The target is a DUF302 domain-containing protein with this sequence: MKKLLSKWLLGNIAEKYTTNAPFGKVFETLTEVVKDYDFNVVAVHDLKETFKKKNLPIPNDFEYRIVQICNAEKSHRALTKMSFDMGIMMPKSIIIAQKNGQTSLRFMKMKPWMVGLMFPEINIAPMSKMVMKTITEIVKETIKKVK

The starting binder is a nanobody, numbered sequentially along its chain: QVQLQESGGGLVQAGGSLRLSCAASGGTDDIFIMAWFRQAPGKAREFAAGIDVYDGSTDYEDSVKGRFTISRDNAKNTMYLQMNSLKPEDTAVYYCAALTRPPRRNRYRESSFDYWGKGTQVTVSS

Computed backbone of the complex, before any changes:
């Protein structure tokens, strides 16, 4: 019951894409595709390496990276011309994970109207829609290229 | 399908002004960028001005900076090009174009744009 409900809820607030391509190839391809859309990788959090440094046990076939991407010009405009609180929404994160021979890409999708309710003083919903479409296209293109 | 219709072209004396309009209809929710391209006689169609639908940022070809102003009325789905201080070199067919996929680097290449208007003639006399 809880497991099925969890899958349903995650499917409504996040996107997930999977491939049999090797984790390293998916990661390299993602970072190249991000640049094609005027985004840059601003940070990579390698959780496998973090757990190793903490002497925590690592499951077999485990890779987990959080890739943060940003467009500096759009971020600057958002923070300086729209709302100082926009930092809650950035940088955008794409999760790359490997388990049981399969690599997945995941990211949070927030509906444009929900973001509009969070920042009612500004017309943010169109920008949120564009950003979500762009991240979706980046991930879809990454999956296509690693086939 | 996005449909684009230009208006406002015509004949004007050098130093004069014109305002072009481009009305968009159809699947306008998918438009990321609207732009004006122009094609002078015997030349390739080239970028003149563009506007990002979501954040309102604008870009201009160097020869029109300071003279042309692109703007958009979101409620009417209409883009405008205010052309001031017109020169005979500005004589061209002006085309409205729409990009309906997330923009890539070099977004203002002709091949990036999915939908085009039929064009409107602008003629600047000496």
């Amino acid at each position: 019951m809880k497991k099925l409900l969890s899958k349903w809820l995650l499917g409504n607030i996040a996107e997930k894409y999977t491939t049999n391509a090797p984790f390293g190839k998916v990661f390299e391809t993602l970072t190249e595709v991000v640049k094609d859309y005027d985004f840059n990788v601003v940070a990579v959090h390698d959780l496998k390496e973090t757990f190793k440094k903490k002497n925590l046990p690592i499951p077999n076939d485990f890779e987990y990276r959080i890739v943060q991407i940003c467009n500096a010009e759009k971020s600057h405009r958002a923070l300086t011309k729209m709302s100082f609180d926009m930092g809650i929404m950035m940088p955008k994160s794409i999760i790359i994970a490997q388990k049981n021979g399969q690599t997945s890409l995941r990211f949070m999708k927030m509906k444009p109207w929900m973001v509009g309710l969070m920042f009612p003083e500004i017309n943010i919903a169109p920008m949120s829609k564009m950003v979500m479409k762009t991240i979706t296209e980046i991930v879809k293109e990454t999956i296509k290229k690693v086939k | 399908q996005v449909q684009l219709q230009e208006s406002g072209g015509g004949l004007v004396q050098a130093g004069g002004s014109l305002r072009l309009s481009c009305a968009a209809s159809g699947g306008t929710d998918d438009i990321f960028i609207m732009a004006w391209f122009r094609q002078a006689p015997g030349k390739a169609r080239e970028f003149a001005a563009g506007i990002d639908v979501y954040d309102g940022s604008t870009d201009y070809e160097d020869s029109v900076k300071g003279r042309f102003t692109i703007s958009r009325d979101n409620a009417k789905n209409t883009m405008y090009l205010q052309m001031n201080s017109l020169k005979p070199e500005d004589t061209a067919v002006y085309y409205c174009a729409a990009l309906t996929r997330p923009p890539r680097r070099n977004r203002y290449r002709e091949s990036s744009f999915d939908y085009w208007g039929k064009g409107t003639q602008v003629t600047v006399s000496s």

All structures and binding outcomes here are computed predictions, not measurements.

## Trial 1: D30W, F32H, D55M

With D30W, F32H and D55M applied, predicted binding is reduced. The binder's Asp30 and Asp55 form salt bridges with target Lys133 and Lys74, whereas their uncharged replacements mostly lean against basic side chains. His32 keeps target Met130 but lets go of Lys133, and salt bridges from the binder's Asp52 and Arg104 also disappear. Poorer charge pairing is a plausible cause. The starting design remains the parent, the best design so far.

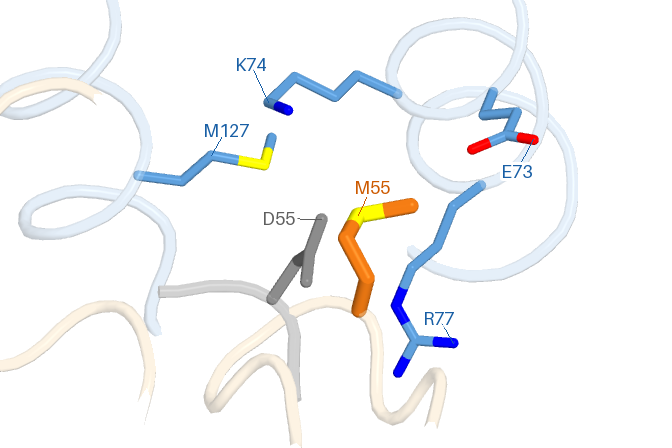
D55M near target Lys74 and Arg77, with the old side chain gray, the new one orange and target residues blue. Throughout, dashed lines are the polar contacts of just the one model drawn; the text follows the consensus of the predictions, so the two can differ.

## Trial 2: F32L, S57K, R105F

Once F32L, S57K and R105F are introduced, the nanobody is predicted to bind far more weakly. It cannot be placed reliably, so explanations must come from the parent, which stays. There, binder Phe32 rests on target Met130 and Lys133, and binder Arg105 lies along target Asp36. Leucine offers less surface, phenylalanine may suit an acidic neighbor poorly, and the new lysine could repel target Arg77.

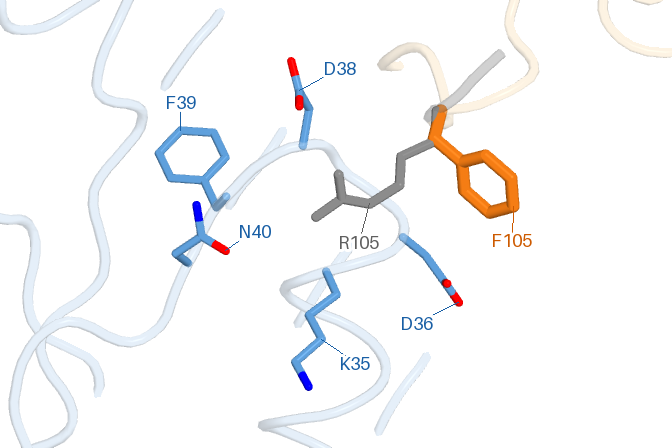
R105F beside target Lys35, Asp36 and Asp38.

## Trial 3: Y54R, R104G, R105M

As I read the prediction, Y54R with R104G and R105M is a large loss for binding, and the parent stands. No dependable complex emerges. Glycine removes the side chain that pairs with target Asp36 and Glu141 and hydrogen-bonds to Tyr37, while Y54R brings a charge to the nonpolar target residues Met127 and Met130. Either could be costly, as could removing the charge at binder position 105.

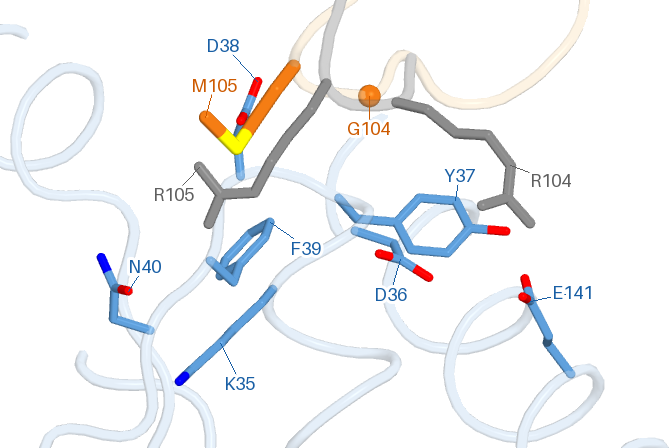
R105M and R104G laid onto the parent's pose, near target Asp36, Tyr37, Asp38 and Glu141.

## Trial 4: P102S, R104Y

Our calculations indicate that P102S with R104Y strongly disfavors complex formation, so neither is kept. The variant's placement is uncertain. In the parent, Pro102 nestles against target Tyr37, Lys133, Thr134 and Glu137, packing that serine would probably reduce. Tyrosine, meanwhile, cannot reproduce the salt bridges of binder Arg104.

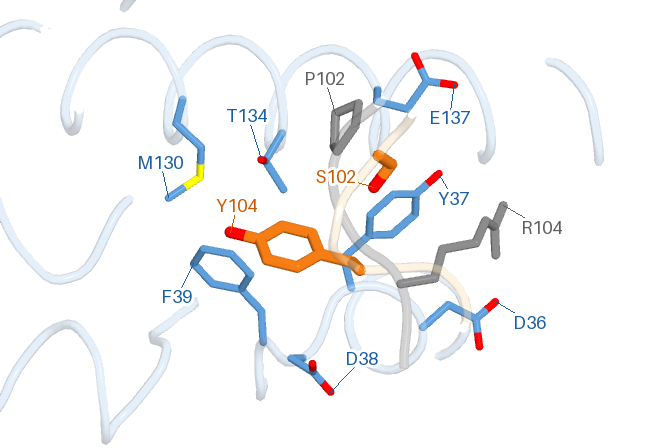
R104Y and P102S laid onto the parent's pose, near target Asp36, Tyr37, Thr134 and Glu137.

## Trial 5: V53T, P102G

Binding-wise, the V53T and P102G variant is predicted to be improved, and it becomes the parent. Binder position 53 has no stable contact before or after. Gly102 trades proline's packing for a backbone hydrogen bond to target Glu137. Binder Phe32 now reaches target Lys129, binder Pro103 meets target Met130, and binder Arg105 bonds to the backbone of target Tyr37, although the binder's Asp30 and Arg104 each lose a salt bridge. Glycine may let the CDR3 loop settle more comfortably, but its effect is not separated from that of V53T.

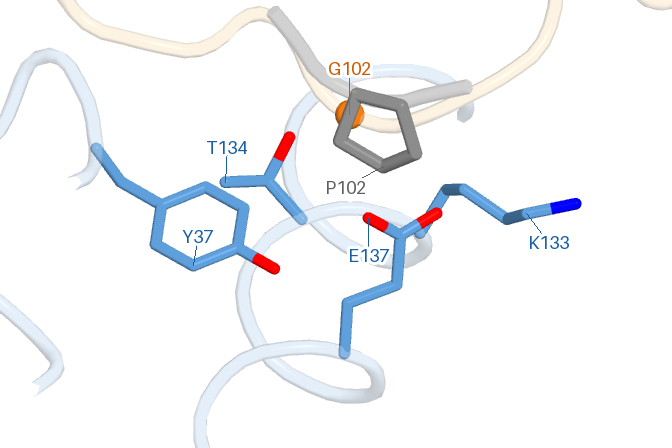
P102G beside target Tyr37, Lys133, Thr134 and Glu137.

## Trial 6: M34L, S57E, R101S

Consider M34L, S57E and R101S. Relative to the parent, computed affinity is sharply lowered, and the set is dropped. The variant finds no convincing position. In the parent, Met34 makes no lasting contact, Ser57 grazes target Lys74 and Arg77, and binder Arg101 grazes target Glu137. Such light contacts do not explain the loss.

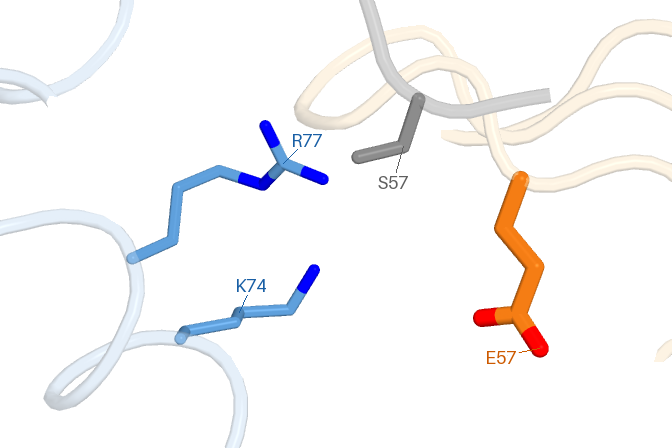
S57E near target Lys74 and Arg77.

## Trial 7: D29S, R101S

With D29S and R101S applied, modelled binding is greatly reduced, again without a reliable complex. The parent stays. Its Asp29 and Arg101 only brush target Lys129 and Glu137, respectively. Both substitutions remove a charge near an opposite one, but these marginal contacts say little about why the drop is so large.

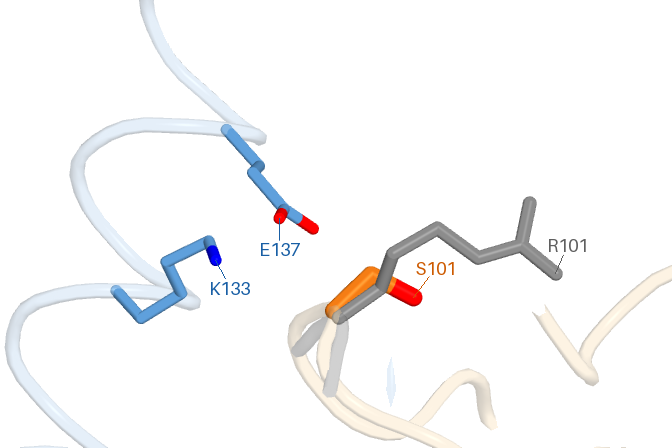
R101S near target Lys133 and Glu137.

## Trial 8: Y54I, T100W, R105K

Once Y54I, T100W and R105K are introduced, the nanobody is expected to bind much more weakly. Its pose is unresolved, and the parent is retained. There, Arg105 hydrogen-bonds to the target backbone at Lys35, Tyr37 and Phe39. Lysine preserves the charge but lacks arginine's broad, flat array of hydrogen-bond donors, so it may not sustain that network. Isoleucine also removes the ring lying against target Pro126, Met127 and Met130, and tryptophan could crowd target Lys133.

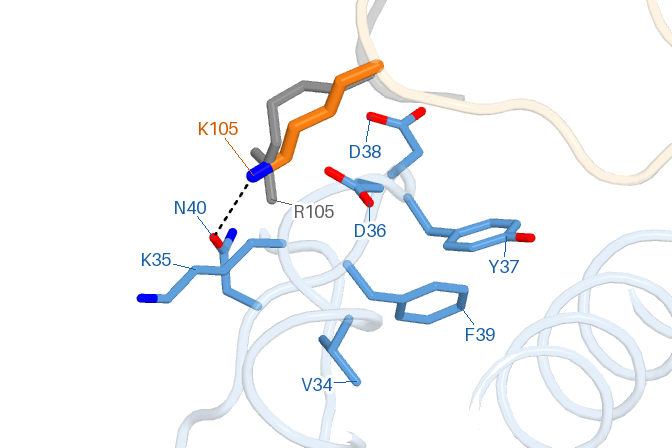
R105K along the target stretch from Val34 to Asn40.

## Trial 9: D29G, F32Y, Y54H

The way I see it, D29G with F32Y and Y54H is a large predicted loss, leaving the parent in place. There is no trustworthy pose to inspect. The parent's Asp29 is peripheral, but its Phe32 and Tyr54 both press on target Met130. Adding a hydroxyl to one ring and making the other smaller and more polar may spoil that hydrophobic fit.

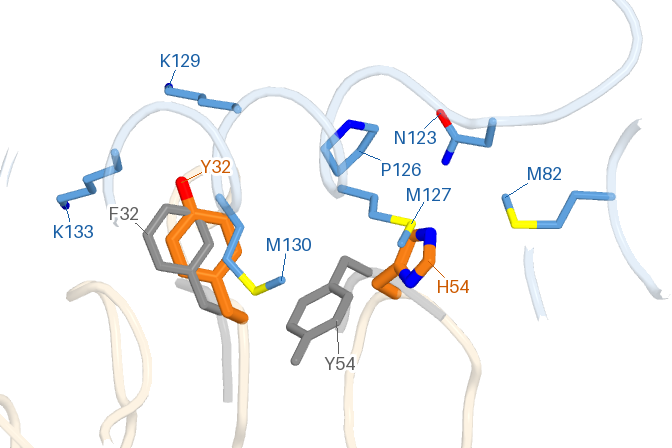
F32Y and Y54H near target Pro126, Met127, Lys129, Met130 and Lys133.

## Trial 10: D29S, G56D, R101S

Our calculations indicate that D29S, G56D and R101S together favor complex formation, giving a new parent. Where binder Asp29 only skims target Lys129, Ser29 makes hydrogen bonds to it, including one involving backbone. Binder Ser101 stays at the fringe, and position 56 has no persistent contact in either form.

Compare trial 7, which has the same parent and lacks only G56D. That substitution turns a large predicted loss into a gain in this background, yet direct contacts do not explain it. Aspartate might restrain CDR2 or be drawn to the target's basic residues from a distance.

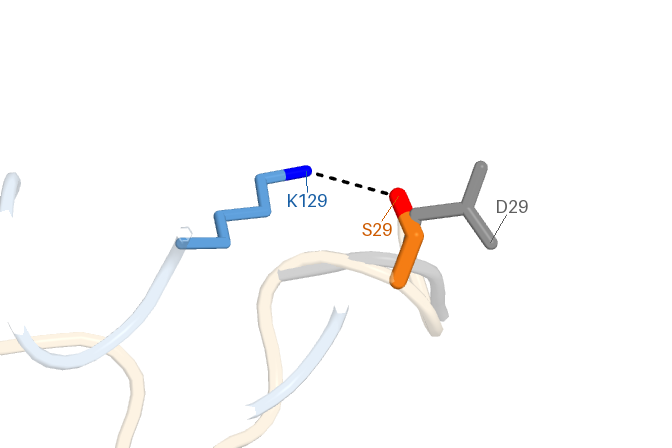
D29S beside target Lys129.

## Trial 11: D52N, S57E, N106D

In predicted binding, the D52N, S57E and N106D variant is improved, and all three are carried forward. None of the old residues holds the target steadily; the new Asn52 and Glu57 just reach target Lys74, while binder Asp106 stays clear. Elsewhere, binder Arg104 regains its salt bridge with target Asp36 and binder Arg105 settles against target Tyr37, though binder Asp55 releases target Arg77. The benefit may be indirect and cannot be assigned to one substitution.

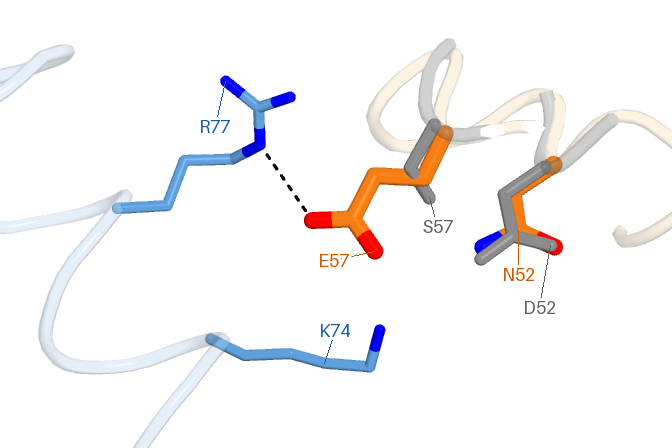
S57E and D52N near target Lys74 and Arg77.

## Trial 12: D30G, Y54F, R107S

Consider D30G, Y54F and R107S. Predicted affinity falls far below that of the parent, which is kept. Two salt bridges vanish: binder Asp30 to target Lys129, and binder Arg107 to target Asp38. Phenylalanine still covers target Pro126, Met127 and Met130, so the missing charge pairs seem a likelier cause than the missing hydroxyl.

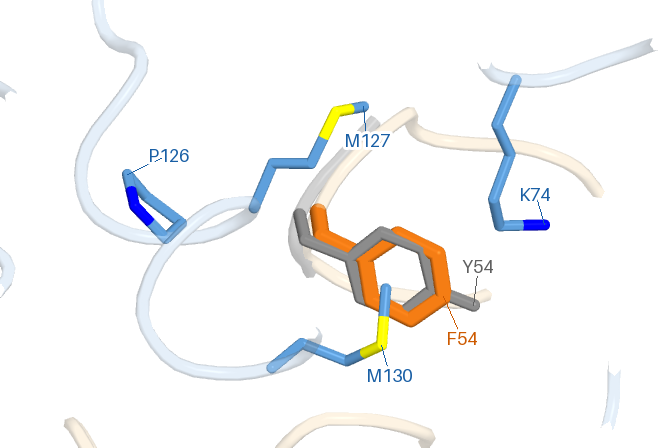
Y54F against target Lys74, Pro126, Met127 and Met130.

## Trial 13: S29A, D30G, F32M

With S29A, D30G and F32M applied, computed binding is reduced, and the parent stays. Each loosens the hold on target Lys129: alanine keeps only the backbone hydrogen bond, glycine loses the salt bridge, and methionine touches target Met130 and Lys133 but no longer Lys129. Engaging both the charged tip and the hydrocarbon stem of this lysine appears useful.

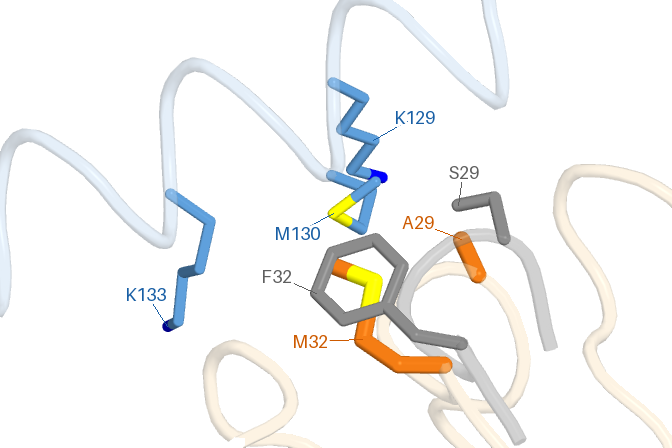
F32M and S29A near target Lys129, Met130 and Lys133.

## Trial 14: T100I, S101L

Once T100I and S101L are introduced, the nanobody becomes a far weaker binder in the prediction, and both are discarded. The parent's Thr100 and Ser101 sit at the edge of target Lys133, with the serine also near target Glu137. Larger hydrophobic groups may fit this charged rim badly or reshape CDR3, but no well-defined complex is available to show it.

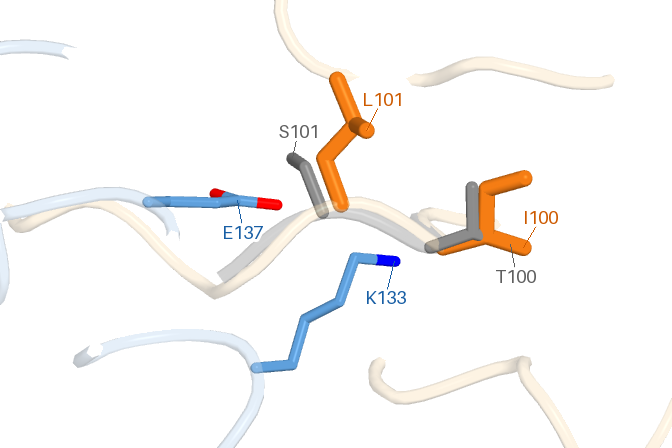
S101L and T100I near target Lys133 and Glu137.

## Trial 15: E57S, S101K, G102V

On my reading, E57S with S101K and G102V is a loss for modelled binding, so the parent holds. Valine restores proline-like packing on target Tyr37, Lys133, Thr134 and Glu137 but gives up glycine's backbone hydrogen bond. Binder Lys101 finds no regular partner, and binder Ser57 rests on target Arg77. The binder's Asp55 switches its salt bridge from target Lys74 to Arg77, while CDR1 loses contacts with target Lys129 and gains a salt bridge to Lys133. The added bulk may shift the whole interface.

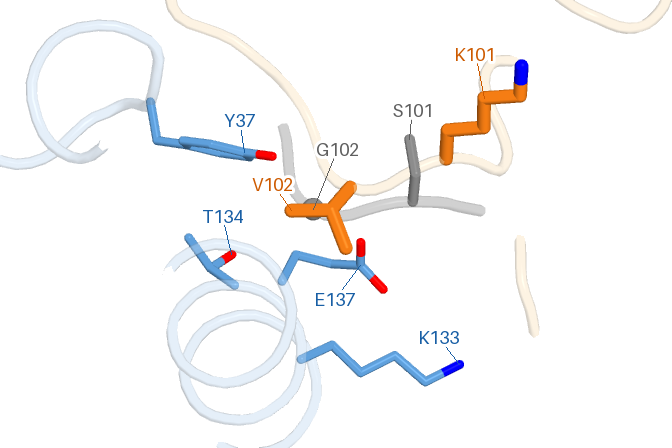
G102V and S101K near target Tyr37, Lys133, Thr134 and Glu137.

## Trial 16: D30E, R107Y

Our calculations indicate that D30E with R107Y disfavors complex formation, and neither is adopted. Glutamate preserves the salt bridge to target Lys129, whereas tyrosine loses the one to target Asp38 and finds no substitute. Binder Asp55 again moves from target Lys74 to Arg77, and binder Arg105 loses its packing against target Tyr37. As in trial 12, removing Arg107 is a reasonable suspect, though it is never tested alone.

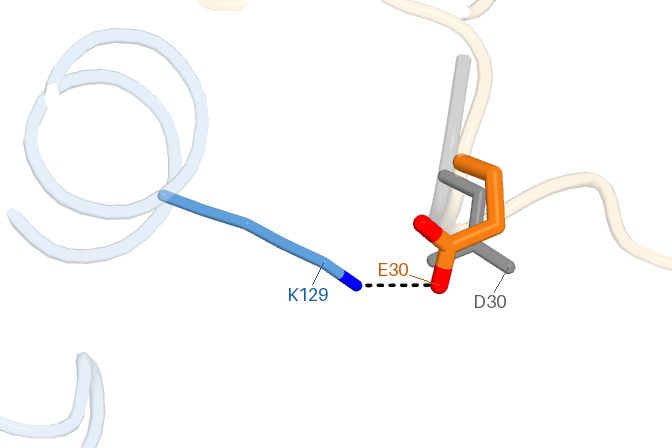
D30E beside target Lys129.

## What this target wants

The best design comes from trial 11 and carries D29S, D52N, V53T, G56D, S57E, R101S, P102G and N106D. It is predicted to bind far better than the start, with moderate confidence in the modelled interface.

Its sequence is: QVQLQESGGGLVQAGGSLRLSCAASGGTSDIFIMAWFRQAPGKAREFAAGINTYDDETDYEDSVKGRFTISRDNAKNTMYLQMNSLKPEDTAVYYCAALTSGPRRDRYRESSFDYWGKGTQVTVSS

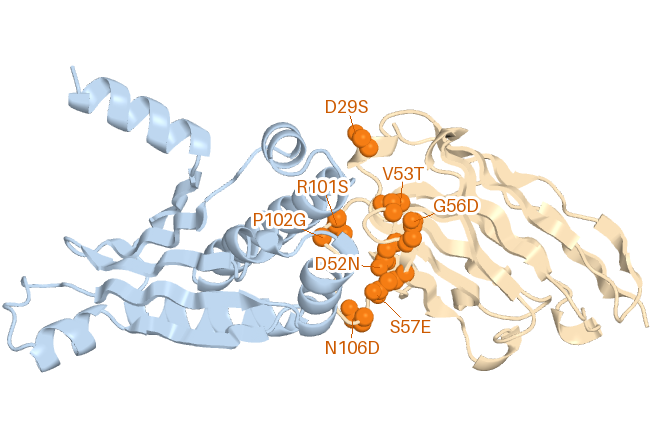
The final complex, with the target pale blue, the binder pale orange and side chains that differ from the start as orange spheres.

The predictions favor arginines at binder positions 104, 105 and 107, facing the target stretch from Lys35 to Asn40. They pair with its Asp36 and Asp38, lie against Tyr37 and bond to its backbone. Nearby, the favored binder has a small Ser101 and a Gly102 that makes a backbone hydrogen bond with target Glu137.

On the target helix from Pro126 to Lys133, the predictions favor nonpolar cover around Met130, supplied by the binder's aromatic Phe32 and Tyr54 along with Pro103. Polar partners flank this patch: binder Ser29 and an acid at position 30 for target Lys129, and binder Asp55 for target Lys74. Binder Asp56 also appears to help, despite having no stable contact.

The predictions argue against removing those arginines or acids, replacing the rings with aliphatic or more polar groups, and adding hydrophobic bulk at binder positions 100 to 102. Because the substitutions come in groups, most of these preferences are inferences from combined effects.